Antibody side chains at the surface of Cas2

A phenylalanine on a target helix, right beside an arginine, offers an aromatic patch within an otherwise charge-rich site. The target is the CRISPR-associated endoribonuclease Cas2, and the binder is an antibody Fv. All structures and effects here come from comparing computed models of the interface, and none is measured.

Target sequence: MILISYDISDTKLRTKFMKYILRFGNRVQMSVYEIDNSSRVLKNIMADIENEFMPKFSEADSILIMNLSASSEVIRMGHAVHDESDLLIV

Starting Fv: VH: QVQLQQSGAELSKPGASVKMSCKASGYTFTNSQMHWIKQRPGQGLEWIGYILPDDGSTEYNQNFKDKATLTADKSSSTAYMELSSLTSEDSAVYYCARGYGGLDYWGQGTTLTVSS VL: DIQLTQSPSSLAVSAGDNVTMSCKSSQSSSGFSSSSLMMAWYQQKPGQSPKLLIYWASDRYSGVPDRFTGSGSGTDFTLTISRVQVEDLAIYYCHQQGDTYTFGGGTKLEIK

The predicted pose of the binder on its target:
């Protein structure tokens, strides 16, 4: 699983990026998207970010990409996406 | 399990309007695009548009922007499509489909028949 | 804007044959490197809803047999079915997921 999080200050650019990333995956939460793990697809997304989005970034804008392994643990807490509860009981 | 359950068949007259539904279960409705696709008898697939249920924003095929209106109700996890000013050309099966990398789950289709 | 041309429009083959079908886009999507990956393939059996086979040009959807292979980039894409089986009788559609969400006209596969 690949997680992509963004912090883009300009509303027009932020909306453009959100619509772009929705072509590949689903929203996990505000400004956080999940994408199926494909290094080929990720390489193309990174190229598009670099060539089409980053030239328009302000100094505070950033995108975080996490390429998670099959052994990685992702814990979701709160009112969520499956059954009644996403709380992890430790 | 992801499931998209569409409303039943519709019989309508020319000039009327119809509103059909697509109820989602097995995933968080607000996380994915909901697409609508038209298929006339013996014909191919034609993309109508999608809605983002989270904020209600929509994108339409140019050919459908004056024909179709897409809405969503987050509390019932249901997407709707309204077709206006019906003609015989609107007689088709209409599918809803979830967007994730591709259109990975499809409803069973709603058959619309427009007859005089 | 973007048109997808599928060929052939139909074909009939024997079980066990390999088949290849084509989807050609009238133009690349604007500006994005990823535009060459925005192709998906769907199978529609008689009386059924379409089912996703391939997305991102070549990634096989979960549960799809490995005899289904997507390939291509830019404007030229192919779906290959090796060792065709009787249950593969269907219409196959390509679908561009870029700036427009255009479907191809379909390729009908019949098994003799």
């Amino acid at each position: 699983m690949i997680l992509i999080s963004y912090d883009i200050s300009d509303t027009k650019l932020r909306t453009k990026f959100m619509k772009y990333i929705l072509r590949f995956g689903n929203r996990v939460q505000m400004s956080v998207y999940e994408i199926d793990n494909s290094s080929r697809v990720l390489k193309n997304i990174m190229a598009d970010i670099e060539n089409e989005f980053m030239p328009k970034f302000s100094e505070a804008d950033s995108i975080l990409i996490m390429n998670l392994s099959a052994s990685s643990e992702v814990i979701r807490m709160g009112h969520a996406v499956h059954d009644e509860s996403d709380l992890l009981i430790v | 399990q992801v499931q998209l359950q569409q409303s039943g068949a519709e019989l309508s007259k020319p000039g009327a309007s119809v509103k059909m539904s697509c109820k989602a279960s097995g995933y968080t409705f607000t996380n994915s695009q909901m697409h609508w696709i038209k298929q006339r008898p013996g014909q191919g697939l034609e993309w109508i548009g999608y809605i983002l249920p989270d904020d209600g924003s929509t994108e339409y095929n140019q050919n459908f922007k004056d024909k179709a209106t897409l809405t969503a109700d987050k509390s019932s996890s249901t997407a709707y499509m309204e077709l206006s000013s019906l003609t015989s050309e609107d007689s088709a099966v209409y599918y809803c489909a979830r967007g994730y990398g591709g259109l990975d789950y499809w409803g069973q289709g709603t058959t619309l028949t427009v007859s005089s | 804007d973007i048109q997808l041309t599928q060929s052939p429009s139909s074909l009939a083959v024997s079980a066990g044959d390999n088949v290849t079908m084509s989807c050609k886009s009238s133009q690349s999507s604007s500006g994005f490197s990823s535009s060459s990956l925005m192709m998906a393939w769907y199978q529609q059996k008689p009386g059924q809803s379409p089912k996703l086979l391939i997305y991102w040009a070549s990634d096989r959807y979960s549960g799809v047999p490995d005899r289904f292979t997507g390939s291509g980039s830019g404007t030229d894409f192919t779906l290959t079915i090796s060792r065709v089986q009787v249950e593969d009788l269907a219409i196959y559609y390509c679908h561009q997921q870029g700036d427009t969400y255009t479907f191809g006209g379909g390729t009908k596969l019949e098994i003799k």

Numbering is sequential along each chain. Binder residues carry HC (heavy chain) or LC (light chain), and residues without a prefix belong to the target. Initially, the phenylalanine, F24, meets LC S34, LC M38 and LC W56, while K19, R23, R27 and R40 pair with binder carboxylates. Each candidate is compared with the baseline, the best design so far.

The first candidate combines LC S33→L, LC S34→M and LC L37→E in CDR-L1 with LC W56→M in CDR-L2. Predicted affinity is about the same. Hydrogen bonds from the serine side chains to N44, Y20 and D48 give way to nonpolar contacts, and LC E37 forms a salt bridge with R40, but the tryptophan's broad contact around F24 and V41 disappears. Gains and losses may cancel, and the baseline stays.

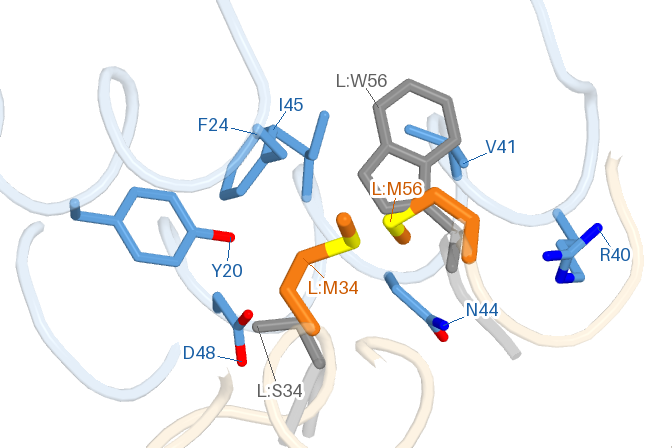
LC S34→M and LC W56→M near Y20, F24, R40 and D48, with old side chains gray, new ones orange and target residues blue. Only one of the repeated predictions is pictured each time, with dashes for its possible hydrogen bonds; only those that persist from model to model count as bonds in the text.

HC D54→N, in CDR-H2, is predicted to be neutral and is not kept. The amide keeps the aspartate's shape without its charge, so the salt bridge with R27 fades to a marginal contact, while HC T28 picks up H82. This charge pair appears dispensable.

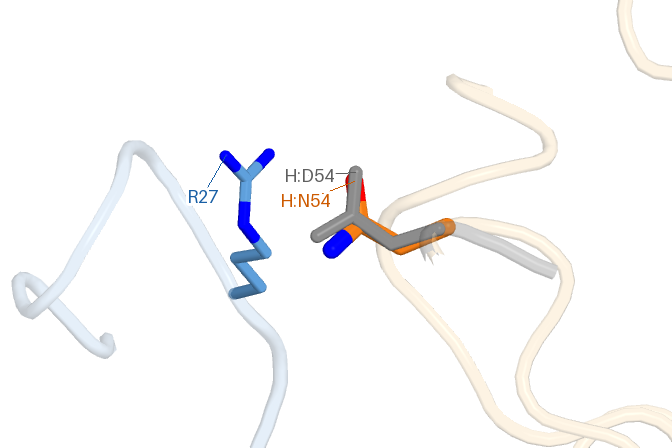
HC D54→N beside target R27.

LC L37→I, in CDR-L1, is predicted to strengthen binding and becomes the baseline. Both isomers rest against V41 and N44 on a target helix. Branching closer to the backbone may fit that surface better, though the unchanged partners do not explain the gain.

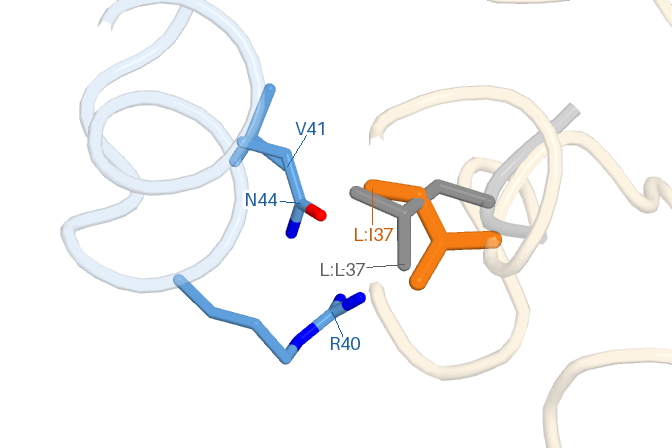
LC L37→I with target R40, V41 and N44.

Next come HC Y27→L, HC Y100→F, LC G31→A and LC S58→A together. The candidate is a poorer predicted binder and is set aside. Without its hydroxyl, HC F100 in CDR-H3 cannot hydrogen-bond to D36, and it also loses contact with N26. LC A58 likewise gives up the bond to R40. The other swaps only graze the target, so the missing hydroxyls are plausible causes, though neither is isolated.

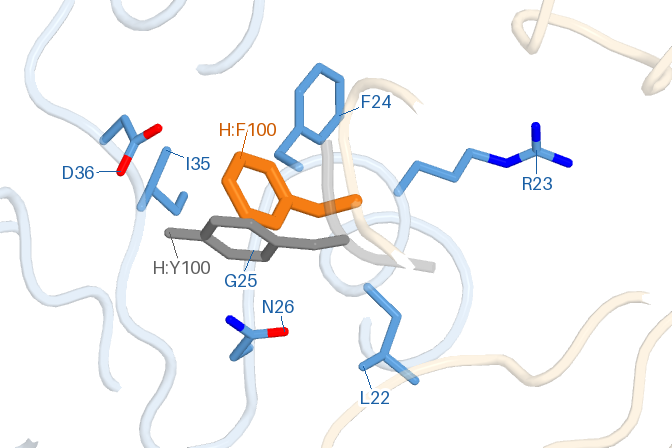
HC Y100→F near target G25, N26 and D36.

With LC S33→A, predicted affinity holds steady, as does the baseline. The side-chain hydrogen bond to N44 goes, but the backbone still bonds to D48. The main chain may matter more here than the hydroxyl.

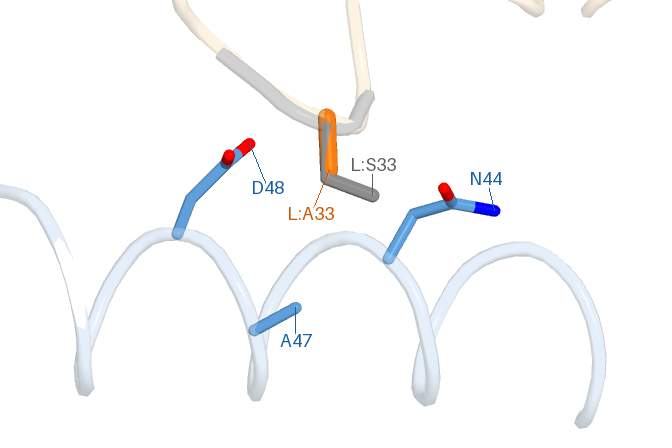
LC S33→A beside target N44, A47 and D48.

HC G101→Y, in CDR-H3, is predicted to be neutral and is not adopted. Where glycine hardly reaches the target, tyrosine lies against F24, G25 and D36 and hydrogen-bonds to the D36 backbone. LC W56 meanwhile loses touch with target S38. There is room for a ring, but the added contact brings no net predicted gain.

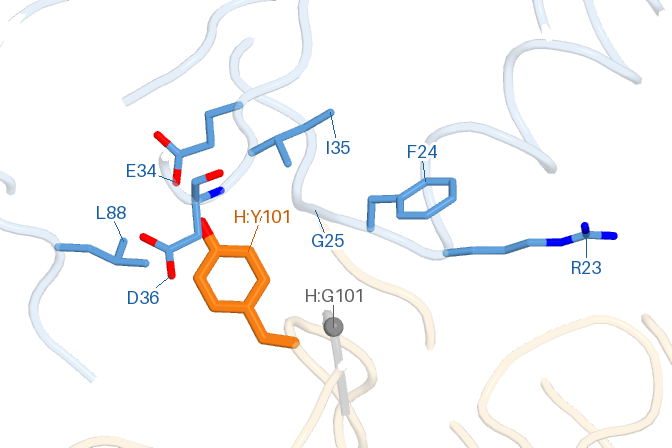
HC G101→Y near target F24, G25 and D36.

The combination of HC Y27→D, HC Q33→L, LC S33→P and LC S58→G is predicted to weaken binding and is dropped. HC L33 gains contact with L22, and HC D27 stays clear of the target. Proline lacks a backbone NH, and LC position 33 loses its bonds to both D48 and N44, while LC G58 lets go of R40. Since alanine is tolerated at LC position 33, the lost backbone bond is a reasonable suspect.

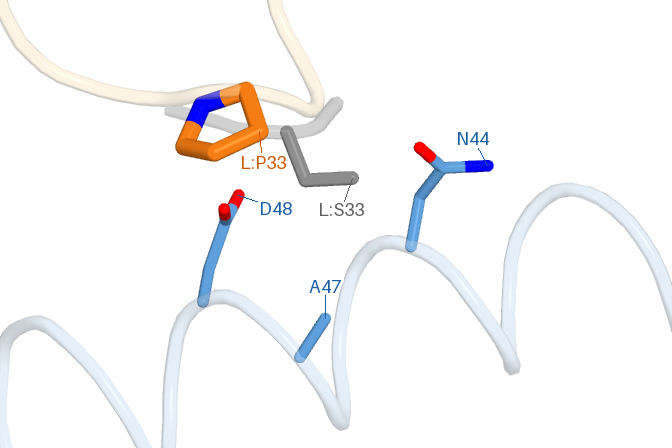
LC S33→P beside target N44, A47 and D48.

Another candidate joins HC Q33→L and HC G101→Y with LC S35→N and LC M38→S. It is a better predicted binder, and all four swaps enter the baseline. In CDR-H1, leucine gives L22 a nonpolar partner. HC Y101 covers F24, G25, I35 and D36, while the shorter LC S38 withdraws from R23 and F24, and LC N35 only brushes R23. Removing methionine may help the tyrosine, neutral alone, settle against F24, but no single swap can be credited.

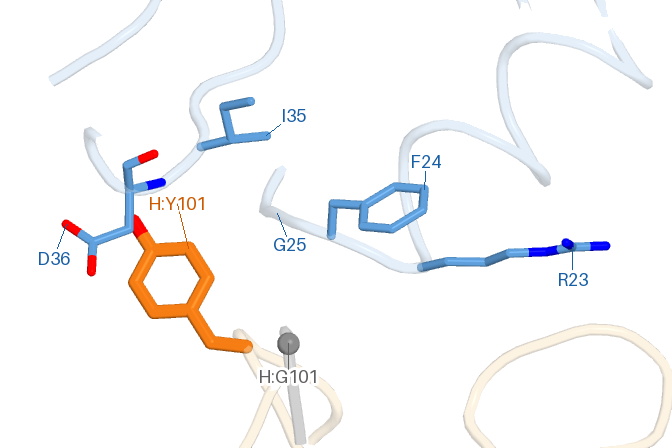
HC G101→Y with target F24, G25, I35 and D36.

HC Y101→F leaves predicted affinity essentially unchanged, so tyrosine stays. The ring keeps its neighbours, while the hydrogen bond to the D36 backbone is lost, as is the one between LC S34 and Y20. The hydroxyl seems to add little here.

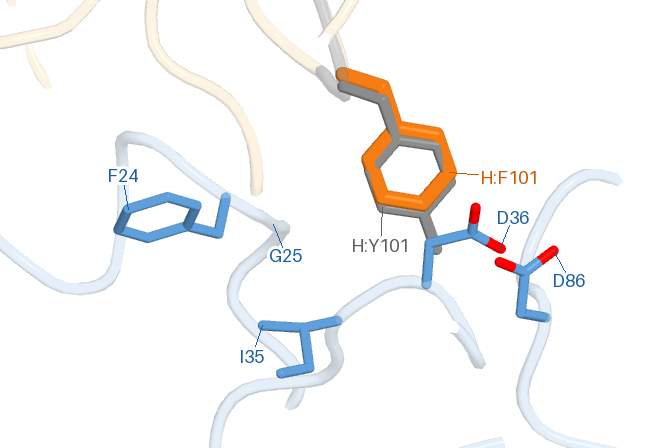
HC Y101→F with target F24, G25, I35 and D36.

LC S30→R, in CDR-L1, is predicted to be neutral and is not carried forward. Serine lies at the fringe of E52, yet arginine forms no lasting contact with the target. A nearby opposite charge does not guarantee a salt bridge.

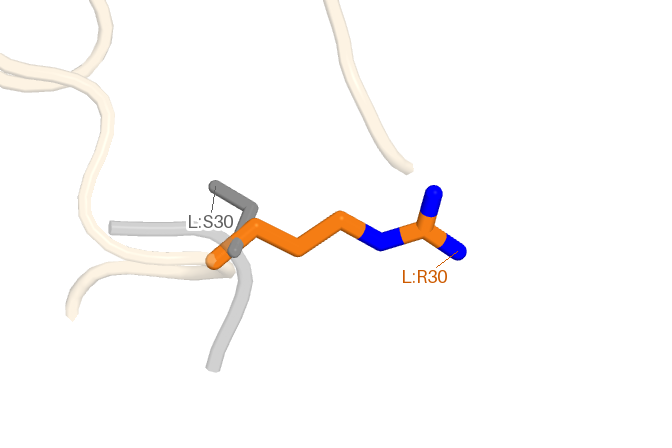
LC S30→R, with no target residue close enough to be drawn.

With HC L33→W, LC G31→Q, LC S34→N and LC S58→E, predicted affinity is far lower, and the baseline stands. Tryptophan still meets L22, glutamine reaches E52, and glutamate forms a salt bridge with R40. However, LC N34 lacks the serine's side-chain bond to D48, and the bonds from HC N31 to the R27 side chain and from LC S33 to N44 vanish. Added bulk may unsettle the fit, though the contacts do not account for so large a drop.

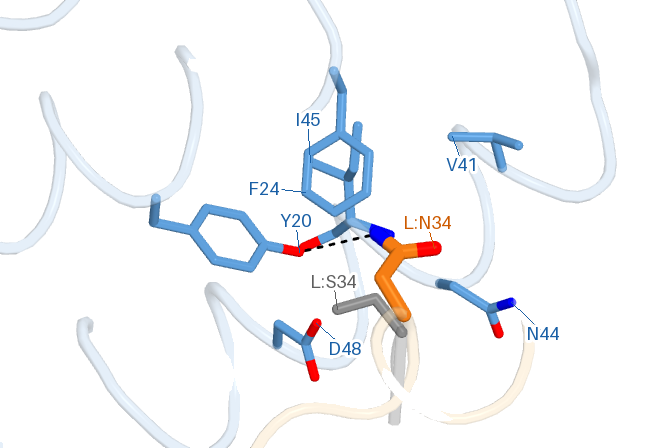
LC S34→N near target Y20, F24, N44 and D48.

Combining HC T28→S, HC Y50→G, HC L52→W and LC S38→K gives a much poorer predicted binder, which is discarded. The model cannot place this Fv reliably, so its contacts are unknown. Tryptophan might crowd the space where leucine meets M18 and L22, or lysine might be repelled by R23, but both ideas are conjecture.

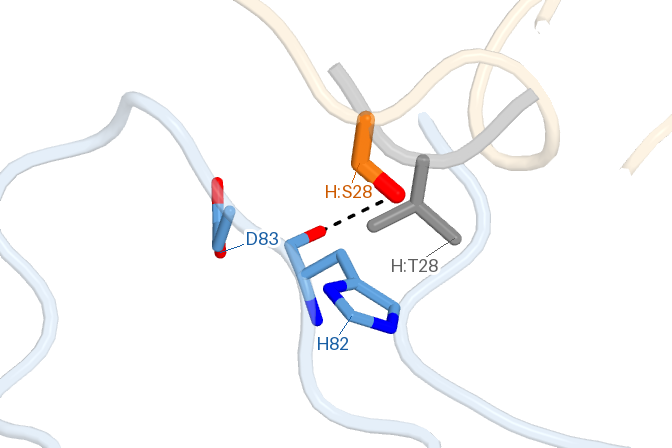
HC T28→S near target H82 and D83.

HC G99→Q, in CDR-H3, is predicted to be beneficial and joins the baseline. Glycine only skims N26, whereas glutamine hydrogen-bonds to the backbone of L22. Its amide probably satisfies a free carbonyl near the helix end, and the gain comes despite a lost salt bridge between HC R98 and E84.

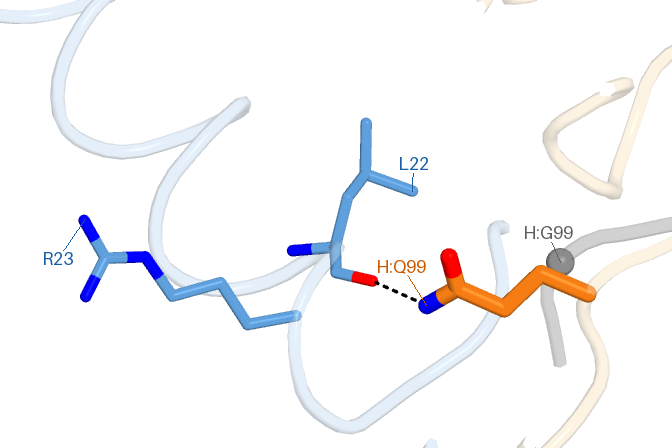
HC G99→Q beside target L22 and R23.

For LC G98→V, in CDR-L3, predicted affinity is lower, so glycine stays. Its backbone bond to R23 is lost, along with the bonds from LC Q97 to the R23 backbone and from HC T58 to K19. A branched side chain may prevent the loop from adopting the shape these bonds need.

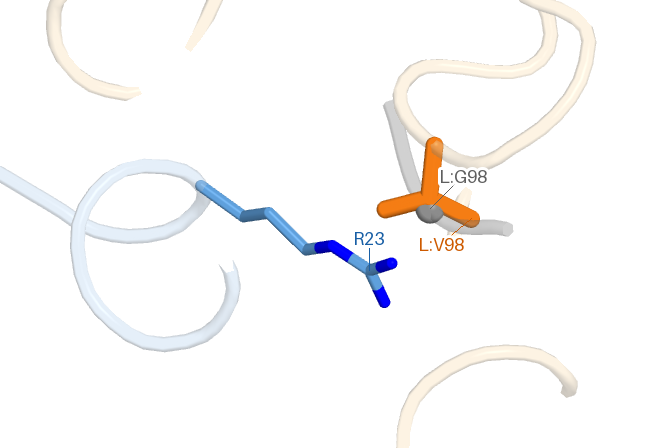
LC G98→V beside target R23.

HC L33→F, HC L52→I, HC Y101→R and LC S38→D together are predicted to weaken binding greatly and are not kept. HC R101 forms a salt bridge with D36, LC D38 forms one with R23, and both new hydrophobic residues touch K19 and L22. Yet HC Q99 loses its bond to L22, and HC T58 its bond to K19. The new charge pairs may not repay those losses and the cost of shedding water.

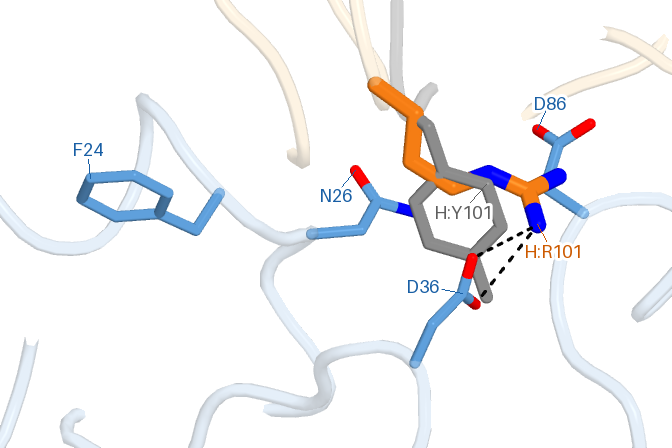
HC Y101→R near target F24, N26 and D36.

HC Y50→Q, in CDR-H2, is predicted to be deleterious, and tyrosine is retained. The ring makes only slight contact with K19, but without it the bonds from HC T58 to K19 and from HC Q99 to L22 both disappear. It probably supports its neighbours from within the antibody.

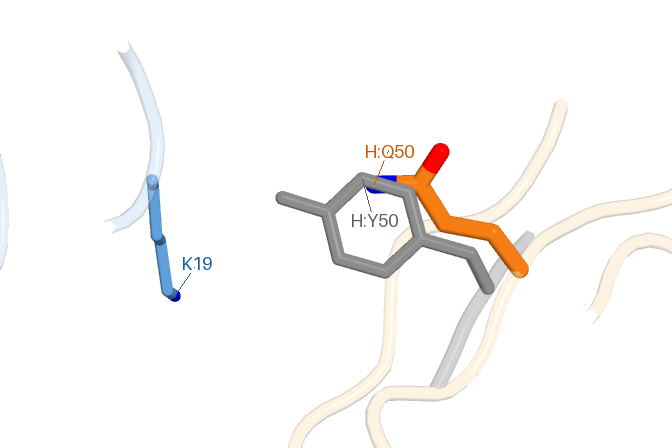
HC Y50→Q near target K19.

HC N31→Y, in CDR-H1, makes a poorer predicted binder and is left out. Asparagine hydrogen-bonds to both the backbone and the side chain of R27, on a target strand. Tyrosine lies against R27 and V28 but keeps none of those bonds, suggesting that extra surface cannot replace a well-placed amide.

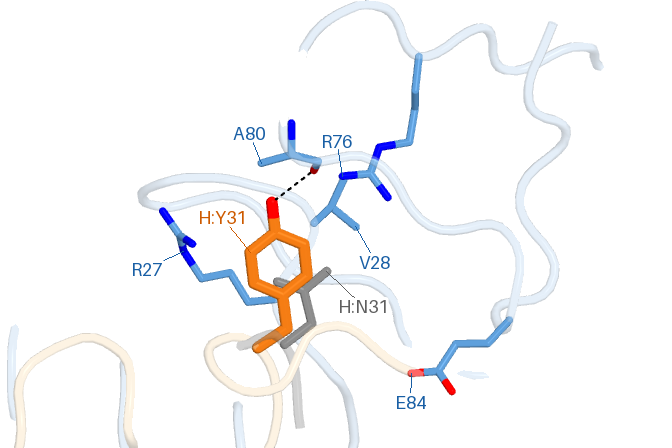
HC N31→Y beside target R27 and V28.

With HC T28→S, HC N31→A, LC S38→T and LC G98→L, predicted affinity is lower, and the baseline holds. HC S28 still meets H82, and LC T38 gains F24. HC A31 keeps the backbone pairing with R27 but loses the amide's bonds, while LC L98 loses the backbone bond to R23. Both losses echo the single swaps at those positions, though their shares cannot be separated.

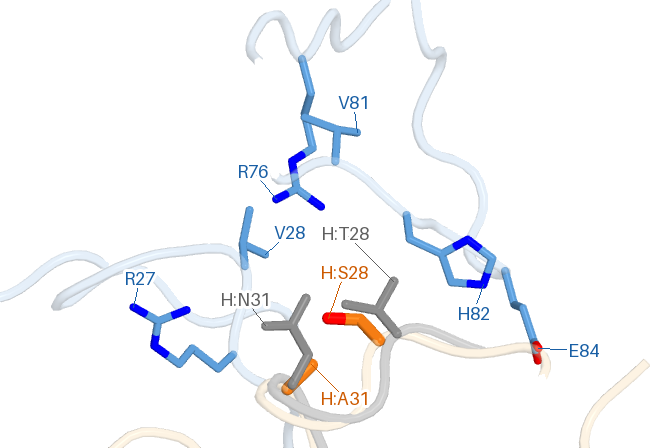
HC N31→A and HC T28→S near target R27, V28 and H82.

The best design overall carries HC Q33→L, HC G99→Q, HC G101→Y, LC S35→N, LC L37→I and LC M38→S. It is a far better predicted binder than the starting Fv, and its interface is modelled with confidence.

Final Fv: VH: QVQLQQSGAELSKPGASVKMSCKASGYTFTNSLMHWIKQRPGQGLEWIGYILPDDGSTEYNQNFKDKATLTADKSSSTAYMELSSLTSEDSAVYYCARQYYGLDYWGQGTTLTVSS VL: DIQLTQSPSSLAVSAGDNVTMSCKSSQSSSGFSSNSISMAWYQQKPGQSPKLLIYWASDRYSGVPDRFTGSGSGTDFTLTISRVQVEDLAIYYCHQQGDTYTFGGGTKLEIK

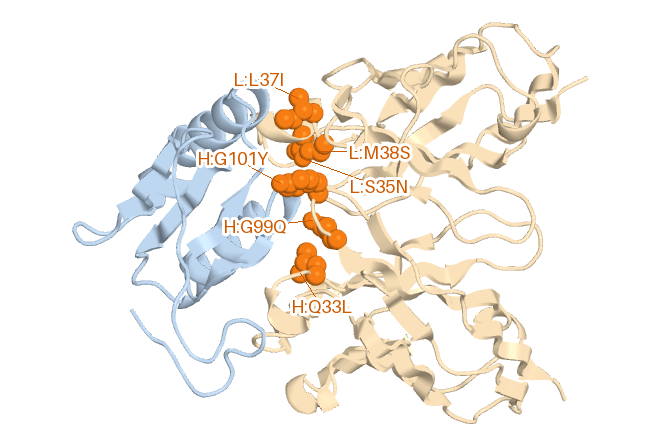
The final complex, with the target pale blue, the binder pale orange and side chains that differ from the start as orange spheres.

Against this target, the predictions favor precise hydrogen bonds around the helix ending at F24 and the strand that follows: asparagine at HC 31 for R27, glutamine at HC 99 for the L22 backbone, and glycine at LC 98 for R23. Tyrosine at HC 50 appears to support that arrangement. They also favor isoleucine at LC 37 against V41 and N44. Leucine at HC 33, an aromatic ring at HC 101 and serine at LC 38 are supported as a group. LC F32 and LC W56 provide broad aromatic contact in the final model, and the hydroxyls of HC Y100 and LC S58 look worth keeping, though none of these is tested alone.

The predictions argue against branched side chains at LC 98 and against removing the HC 31 amide or the HC 50 ring. From combined swaps only, they also caution against proline at LC 33 and large rings at HC 33 or HC 52. No candidate with a newly introduced charge improves predicted binding, so close fit and preserved backbone hydrogen bonds look more valuable than extra salt bridges.